# Fitting a minibinder to the NAD/NADP transhydrogenase alpha subunit

The surface that this 83-residue minibinder covers on the NAD/NADP transhydrogenase alpha subunit includes an aromatic loop, the helices on either side of it, and part of the tail of the chain shown.

Target sequence: MPAVNFKLRWPDGQEMSGYSPSTIIYEHLCAGSSYALEDFILRAENALNAASERVKDVKGFYCSSAMDTLSALRYHARGFEGGQVQILDMQTAHAGQVNSGWSSF

Starting binder: SRVELLREIIEVLERYGEEVRRYLYRYFPGQDEVVDQFIEGLLYMRDVLRERGYLDEELVDFFFEHNYRMIRRFVRFIREELQ

Predicted starting complex, target first:
């Protein structure tokens, strides 16, 4: 089951990496696109919840690593009142590449 | 091996389920539902083990990769709270 590592830029220019356990995130975010902060968070919530549900459907258990990503995105977003979030990159990964820097926390 | 570690985690969950759940809530604040979902996943893996008599290494690796931080914290519960 392929995962997706993505990289984004916050309104202040700070970059962050994230992890989705499913390619379903491609239905919600596009590499190179920019989104208003609130729109980005809504898209990320929908994508990461759907990705965890996909793991549950296929393997019988949820993916807490997807929720770690969502929590970090929400926490960081609280530092801004608005602005644009840009998706810098999205890369499909296989089992040996699912440990993002995010999950090492 | 990871299979052996998961068997131990399941055994500890069966004996100390209330304690480890509260411990995980403390270390993952605001994420009680995610902790509950993780524990459901452990019970699912226990049920698979009971039904089949074994756990597939690929399935266990997948479970560990998708629940890495929860598993690390559970292992710390075993080492720090039960020792």
């Amino acid at each position: 089951m392929p995962a997706v590592n993505f990289k984004l830029r916050w309104p202040d220019g700070q970059e962050m990496s994230g992890y989705s356990p499913s390619t379903i995130i491609y239905e919600h975010l596009c590499a190179g696109s920019s989104y208003a902060l609130e729109d980005f968070i809504l898209r990320a919530e929908n994508a990461l919840n759907a990705a965890s549900e996909r793991v549950k459907d296929v393997k019988g258990f949820y993916c807490s690593s997807a929720m770690d990503t969502l929590s970090a995105l929400r926490y960081h977003a609280r530092g801004f009142e608005g602005g644009q979030v840009q998706i810098l990159d999205m890369q499909t990964a296989h089992a040996g590449q699912v440990n993002s820097g995010w999950s090492s926390f | 091996s990871r299979v052996e570690l998961l068997r131990e985690i399941i055994e500890v969950l069966e004996r100390y389920g209330e304690e480890v759940r509260r411990y995980l809530y403390r270390y993952f604040p605001g994420q009680d539902e995610v902790v509950d979902q993780f524990i459901e996943g452990l019970l699912y893996m226990r049920d698979v083990l009971r039904e089949r008599g074994y756990l597939d290494e690929e399935l266990v690796d997948f479970f560990f990769e998708h629940n890495y931080r929860m598993i690390r914290r559970f292992v710390r519960f075993i080492r720090e709270e039960l020792q």

Every judgment of binding here comes from evaluating predicted structures, so both structures and outcomes are computed, not measured. Each mutant is made from the template, meaning the best design so far.

## Helix 2 and the loop before it

What happens when binder helix 2 receives Q37Y and Y44S? Predicted binding is greatly reduced, and the template stays. Binder Q37 originally rests against target Y62, and Y44 against target G60 and F61, but the mutant cannot be placed reliably. Lost aromatic cover or crowding by the new tyrosine could be responsible.

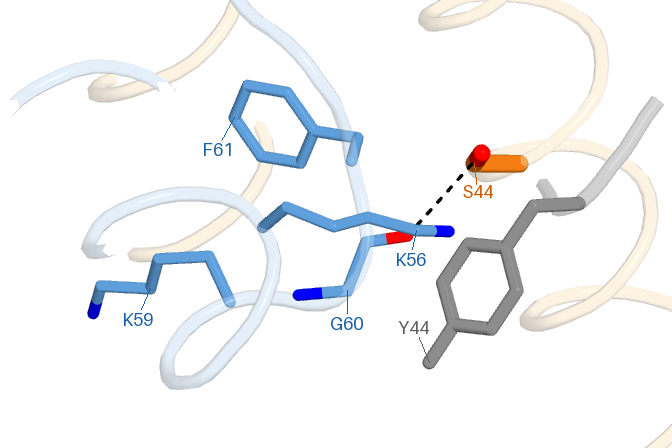
Y44S beside target K56, K59, G60 and F61, with the old side chain gray, the new one orange and target residues blue. The close-ups each come from a single predicted structure, whose polar contacts are dashed; the text goes by what most predictions agree on, which may be fewer bonds.

How does the binder respond to Q31M with V34T? The modelled interface improves, and this mutant becomes the template. Q31 only grazes target M67, D68 and S71, whereas M31 settles against M67 and S71. T34 keeps valine's contacts with target S64 and M67. A flexible, nonpolar methionine plausibly suits the target's own methionine, although neither substitution is tested alone.

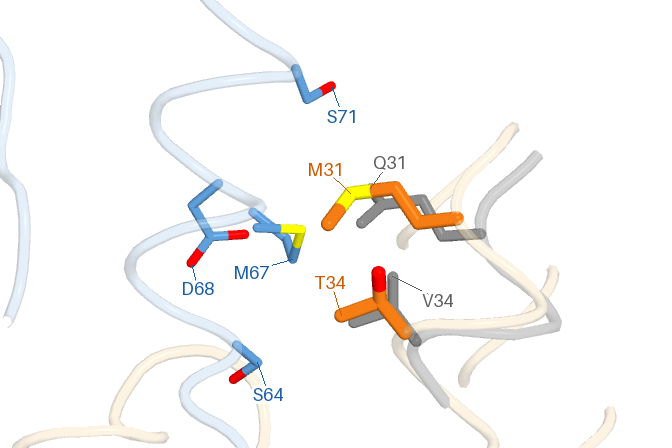
Q31M and V34T with target S64, M67, D68 and S71.

What about M31Y together with Y68V in helix 4? The pair is disfavored by the calculation and dropped. Y31 hydrogen-bonds to target S71 but gives up M67. V68 still meets target W102, while binder L5 loses target F105. The new bond may not repay the lost nonpolar contact.

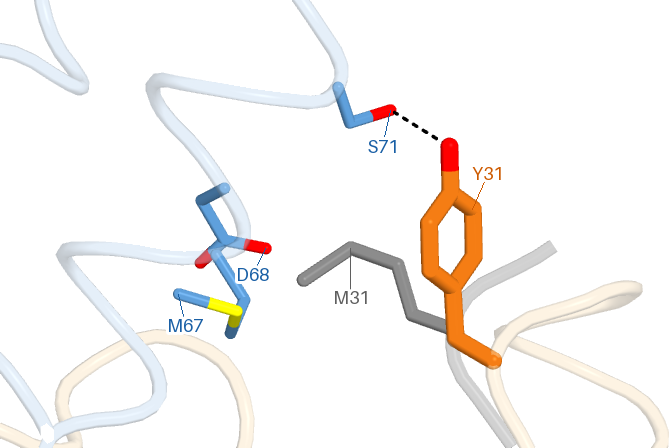
M31Y near target M67, D68 and S71.

What comes of the acidic substitutions G41D and R72E? This mutant is expected to be a weaker binder and is set aside. G41 only brushes target F61, whereas D41 lies against it, forms a salt bridge with K56 and bonds to the Y62 backbone. E72 keeps arginine's contact with target F105. However, binder Y44 and M45 both lose F61, suggesting that attractive new contacts can cost more than they bring.

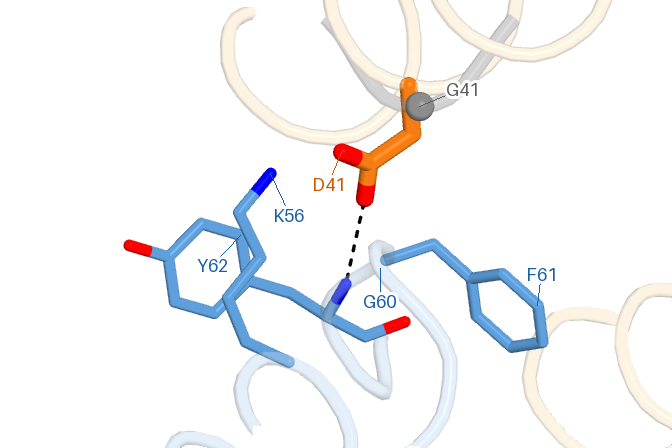
G41D among target K56, G60, F61 and Y62.

## Around target K59 and the tail

What does F62D do in binder helix 3? Predicted binding is improved, so D62 joins the template. Phenylalanine touches target M1, K59 and F61; aspartate keeps only K59 but forms a salt bridge with it. Binder H66 also gains a hydrogen bond to K59 and contact with F61, though it leaves target P21, and binder Y44 loses its bond to the K59 backbone. Pairing the lysine's charge appears more useful than covering it with a ring.

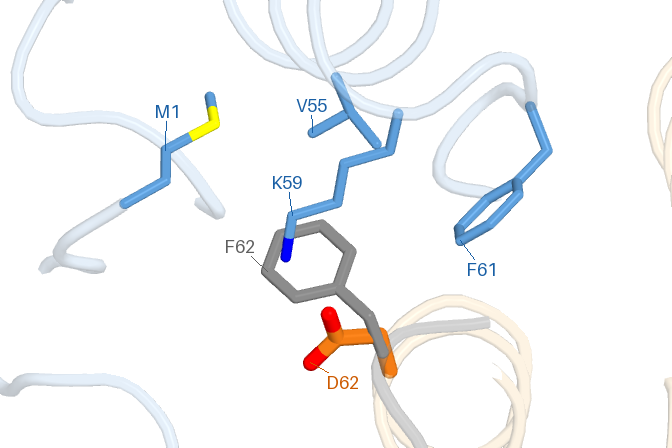
F62D with target M1, V55, K59 and F61.

Does removing a hydroxyl through Y44F matter? Predicted binding is essentially unchanged, and the template keeps tyrosine. Either ring lies against target G60 and F61, so the hydroxyl seems dispensable.

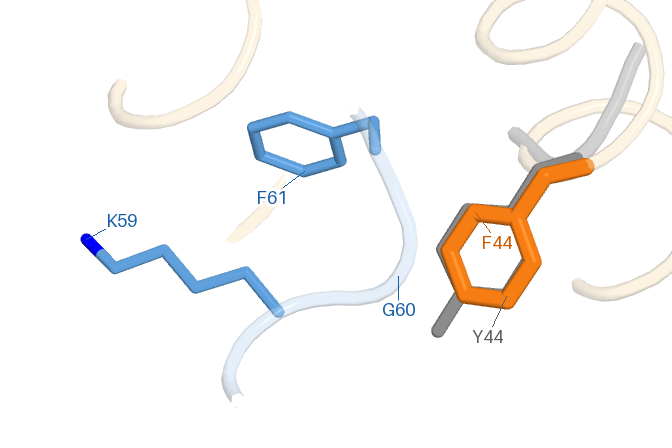
Y44F beside target K59, G60 and F61.

How does Y68P fare at the start of helix 4? It is predicted to impair binding and is not adopted. Tyrosine reaches target W102 and F105, but proline reaches only W102. Although binder Q37 gains a bond to target K56, Y44 and M45 lose target F61, and H66 loses its bond to target K59. These distant changes suggest a shift in how the binder sits.

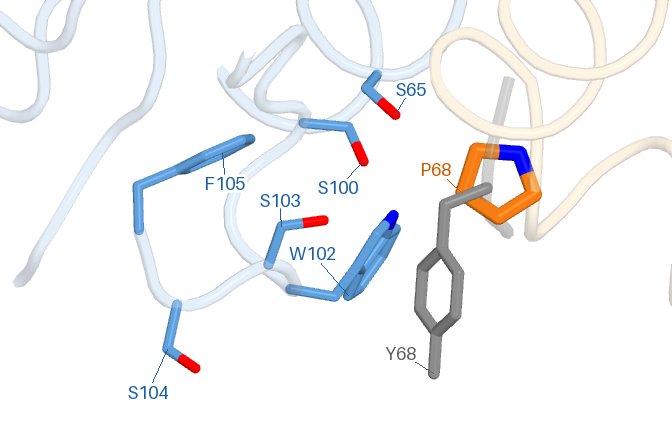
Y68P with target S65, S100, W102 and F105.

And if binder position 62 becomes aromatic again, through D62Y? The modelled interface deteriorates, so aspartate stays. Tyrosine touches target K59 and F61, but the salt bridge disappears, along with binder H66's links to both residues. This supports the inference that the site prefers a negative charge.

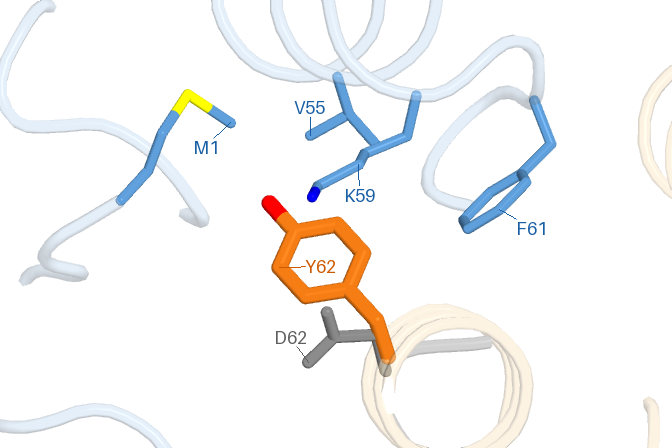
D62Y near target M1, V55, K59 and F61.

What follows from E40Q with F64Y? The calculation shows no clear preference, and neither is kept. Binder residue 40 remains at the fringe of target Y62. Y64 reaches target W102 where F64 has no steady partner, yet the added contact brings no evident net gain.

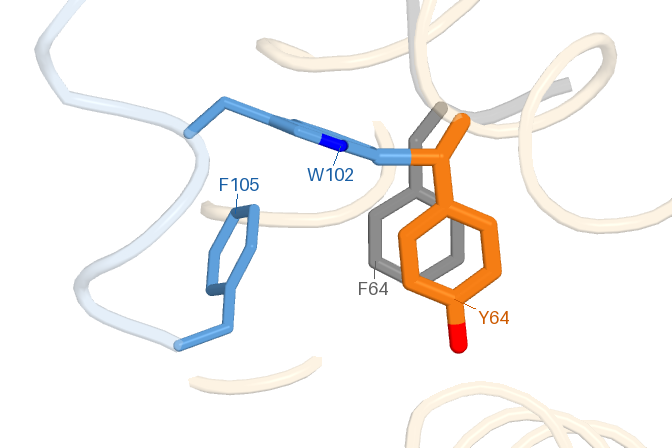
F64Y beside target W102 and F105.

What if E11R in helix 1 accompanies Y68P? The combination is favored by the calculation, and both substitutions enter the template. P68 now meets target S100 and W102, in place of tyrosine's W102 and F105. Because proline alone is disfavored on the same template, E11R makes a difference here, but neither E11 nor R11 holds a target contact. The contacts do not explain its role; an effect on overall charge or the binder's fold is possible.

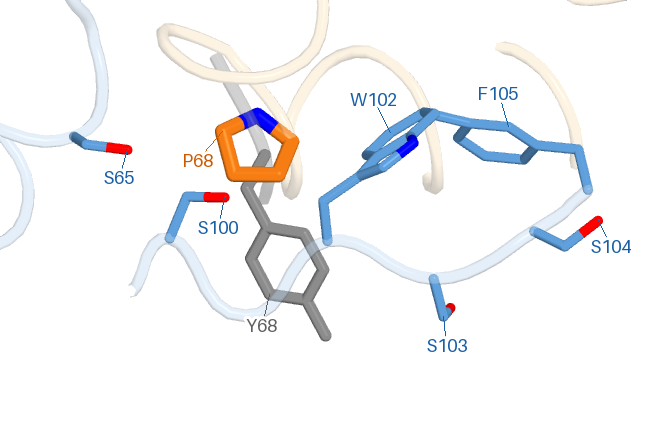
Y68P, made alongside E11R, with target S65, S100, W102 and F105.

## The target's aromatic loop and its flanks

How does the neutral amide of D62Q compare with the acid? Predicted binding falls sharply, and D62 is retained. Aspartate pairs with target K59, whereas the mutant has no dependable bound arrangement. Glutamine cannot form that salt bridge, which is a likely factor, though this does not explain why the drop is steeper than with tyrosine.

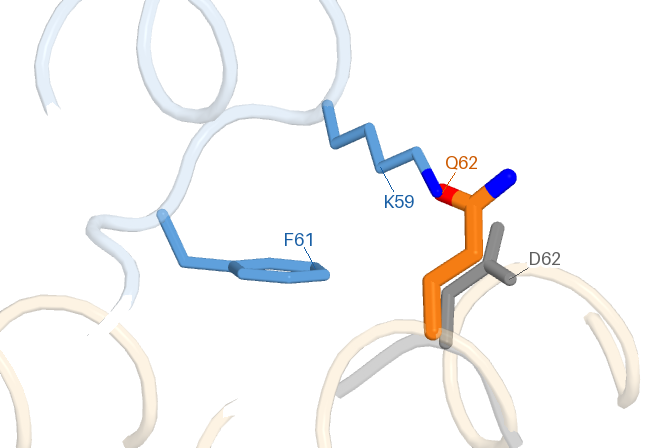
D62Q laid onto the template's pose, beside target K59 and F61.

What is the effect of Q37F with M70N? The mutant is expected to be a much weaker binder and is discarded. F37 keeps glutamine's contact with target Y62 and adds M67, while N70 hydrogen-bonds to target S64, where methionine simply rests against it. Meanwhile binder M31 trades target M67 for S71, and binder H66 and N67 lose their respective bonds to target K59 and the Y62 backbone. Either substitution could be disturbing this network.

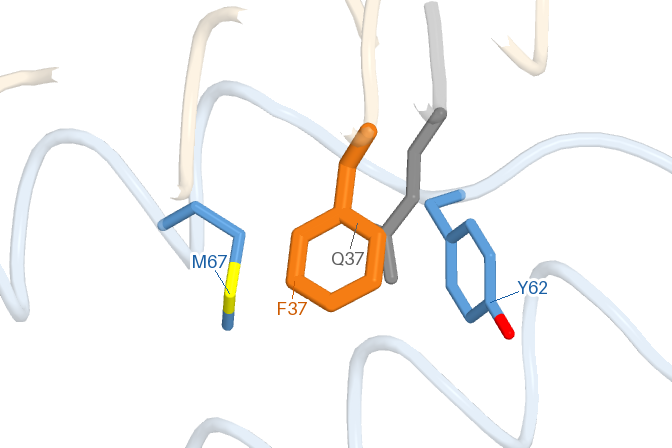
Q37F with target Y62 and M67.

What does N67F do in the loop between binder helices 3 and 4? It is strongly disfavored by the calculation, leaving the template as it is. N67 hydrogen-bonds to the backbone of target Y62 and S64 and to the S64 side chain; with phenylalanine, no trustworthy complex emerges. The ring cannot supply those bonds and may also be too large.

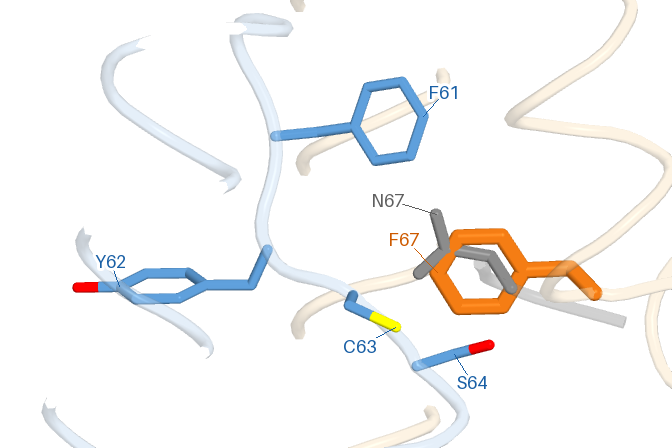
N67F near target F61, Y62, C63 and S64.

And a polar ring there, N67H, combined with T34F? The modelled interface deteriorates severely, so neither is carried forward. H67 retains asparagine's hydrogen-bond partners and presses against target C63 and S64, but binder H66 loses a bond to target S65. F34 keeps threonine's contact with target M67 while losing S64. Extra bulk at either position may spoil the fit.

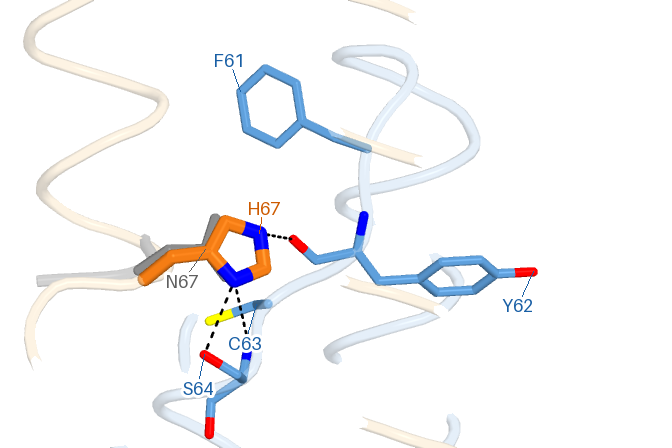
N67H among target F61, Y62, C63 and S64.

How do F63Y and H66W fare together in binder helix 3? Predicted binding is greatly reduced, and both are left out. In the template, F63 touches target F61, while H66 nestles against target V55, F61 and C63, hydrogen-bonds to K59, and bonds through its backbone to S64 and S65. The mutant's placement is too uncertain to assign new contacts. The larger rings may not fit around F61, but their separate effects are unknown.

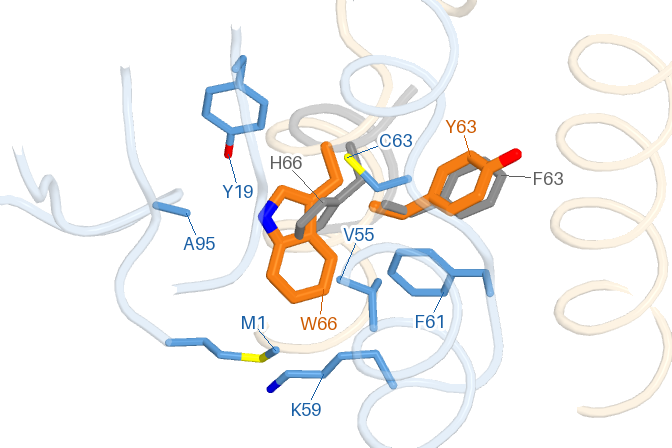
H66W and F63Y with target Y19, V55, K59, F61 and C63.

What happens with M45D in helix 2? It is predicted to impair binding greatly, and methionine stays. M45 lies against target F61, which the shorter aspartate scarcely reaches. The likely cost is lost nonpolar contact, together with a charge placed beside a hydrophobic ring.

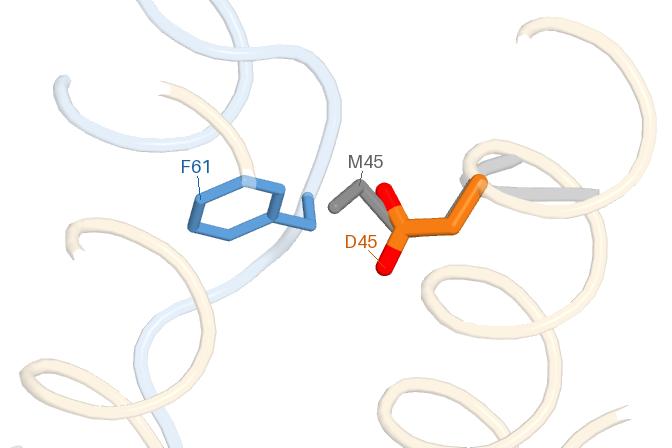
M45D beside target F61.

## The interface as a whole

The best design overall carries E11R, Q31M, V34T, F62D and Y68P. Its interface is predicted with confidence, and it is expected to be a much stronger binder than the starting design.

Final binder: SRVELLREIIRVLERYGEEVRRYLYRYFPGMDETVDQFIEGLLYMRDVLRERGYLDEELVDDFFEHNPRMIRRFVRFIREELQ

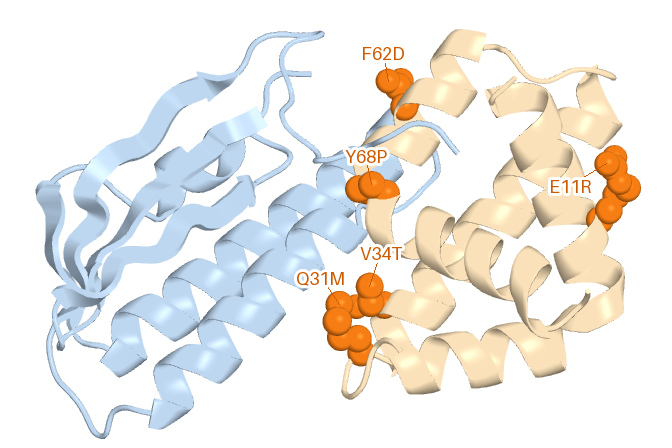
The whole final complex, with the target pale blue, the binder pale orange and the side chains that differ from the start as orange spheres.

The predictions favor nonpolar cover for target F61, supplied by an aromatic ring at binder position 44, methionine at 45 and phenylalanine at 63. Beside this patch they favor aspartate at binder position 62 to pair with target K59, and binder H66 and N67 to hydrogen-bond along the target from Y62 to S65. Against target M67, the preferred binder combination is methionine at 31 with a compact threonine at 34. The target's W102 and F105 are met mostly by nonpolar binder residues, including L5, F64, P68, I71 and V75, although the proline is favored only in the company of R11.

The calculation disfavors removing the charge at binder position 62, adding an acid at 45, or replacing N67 with a nonpolar ring. Larger aromatic residues at binder positions 31, 34, 37, 63 and 66, and an acid at 41, also look best avoided, though each is tested only as part of a pair. In general, the predictions favor preserving the cover on target F61 and the nearby hydrogen bonds over gaining contacts at their expense.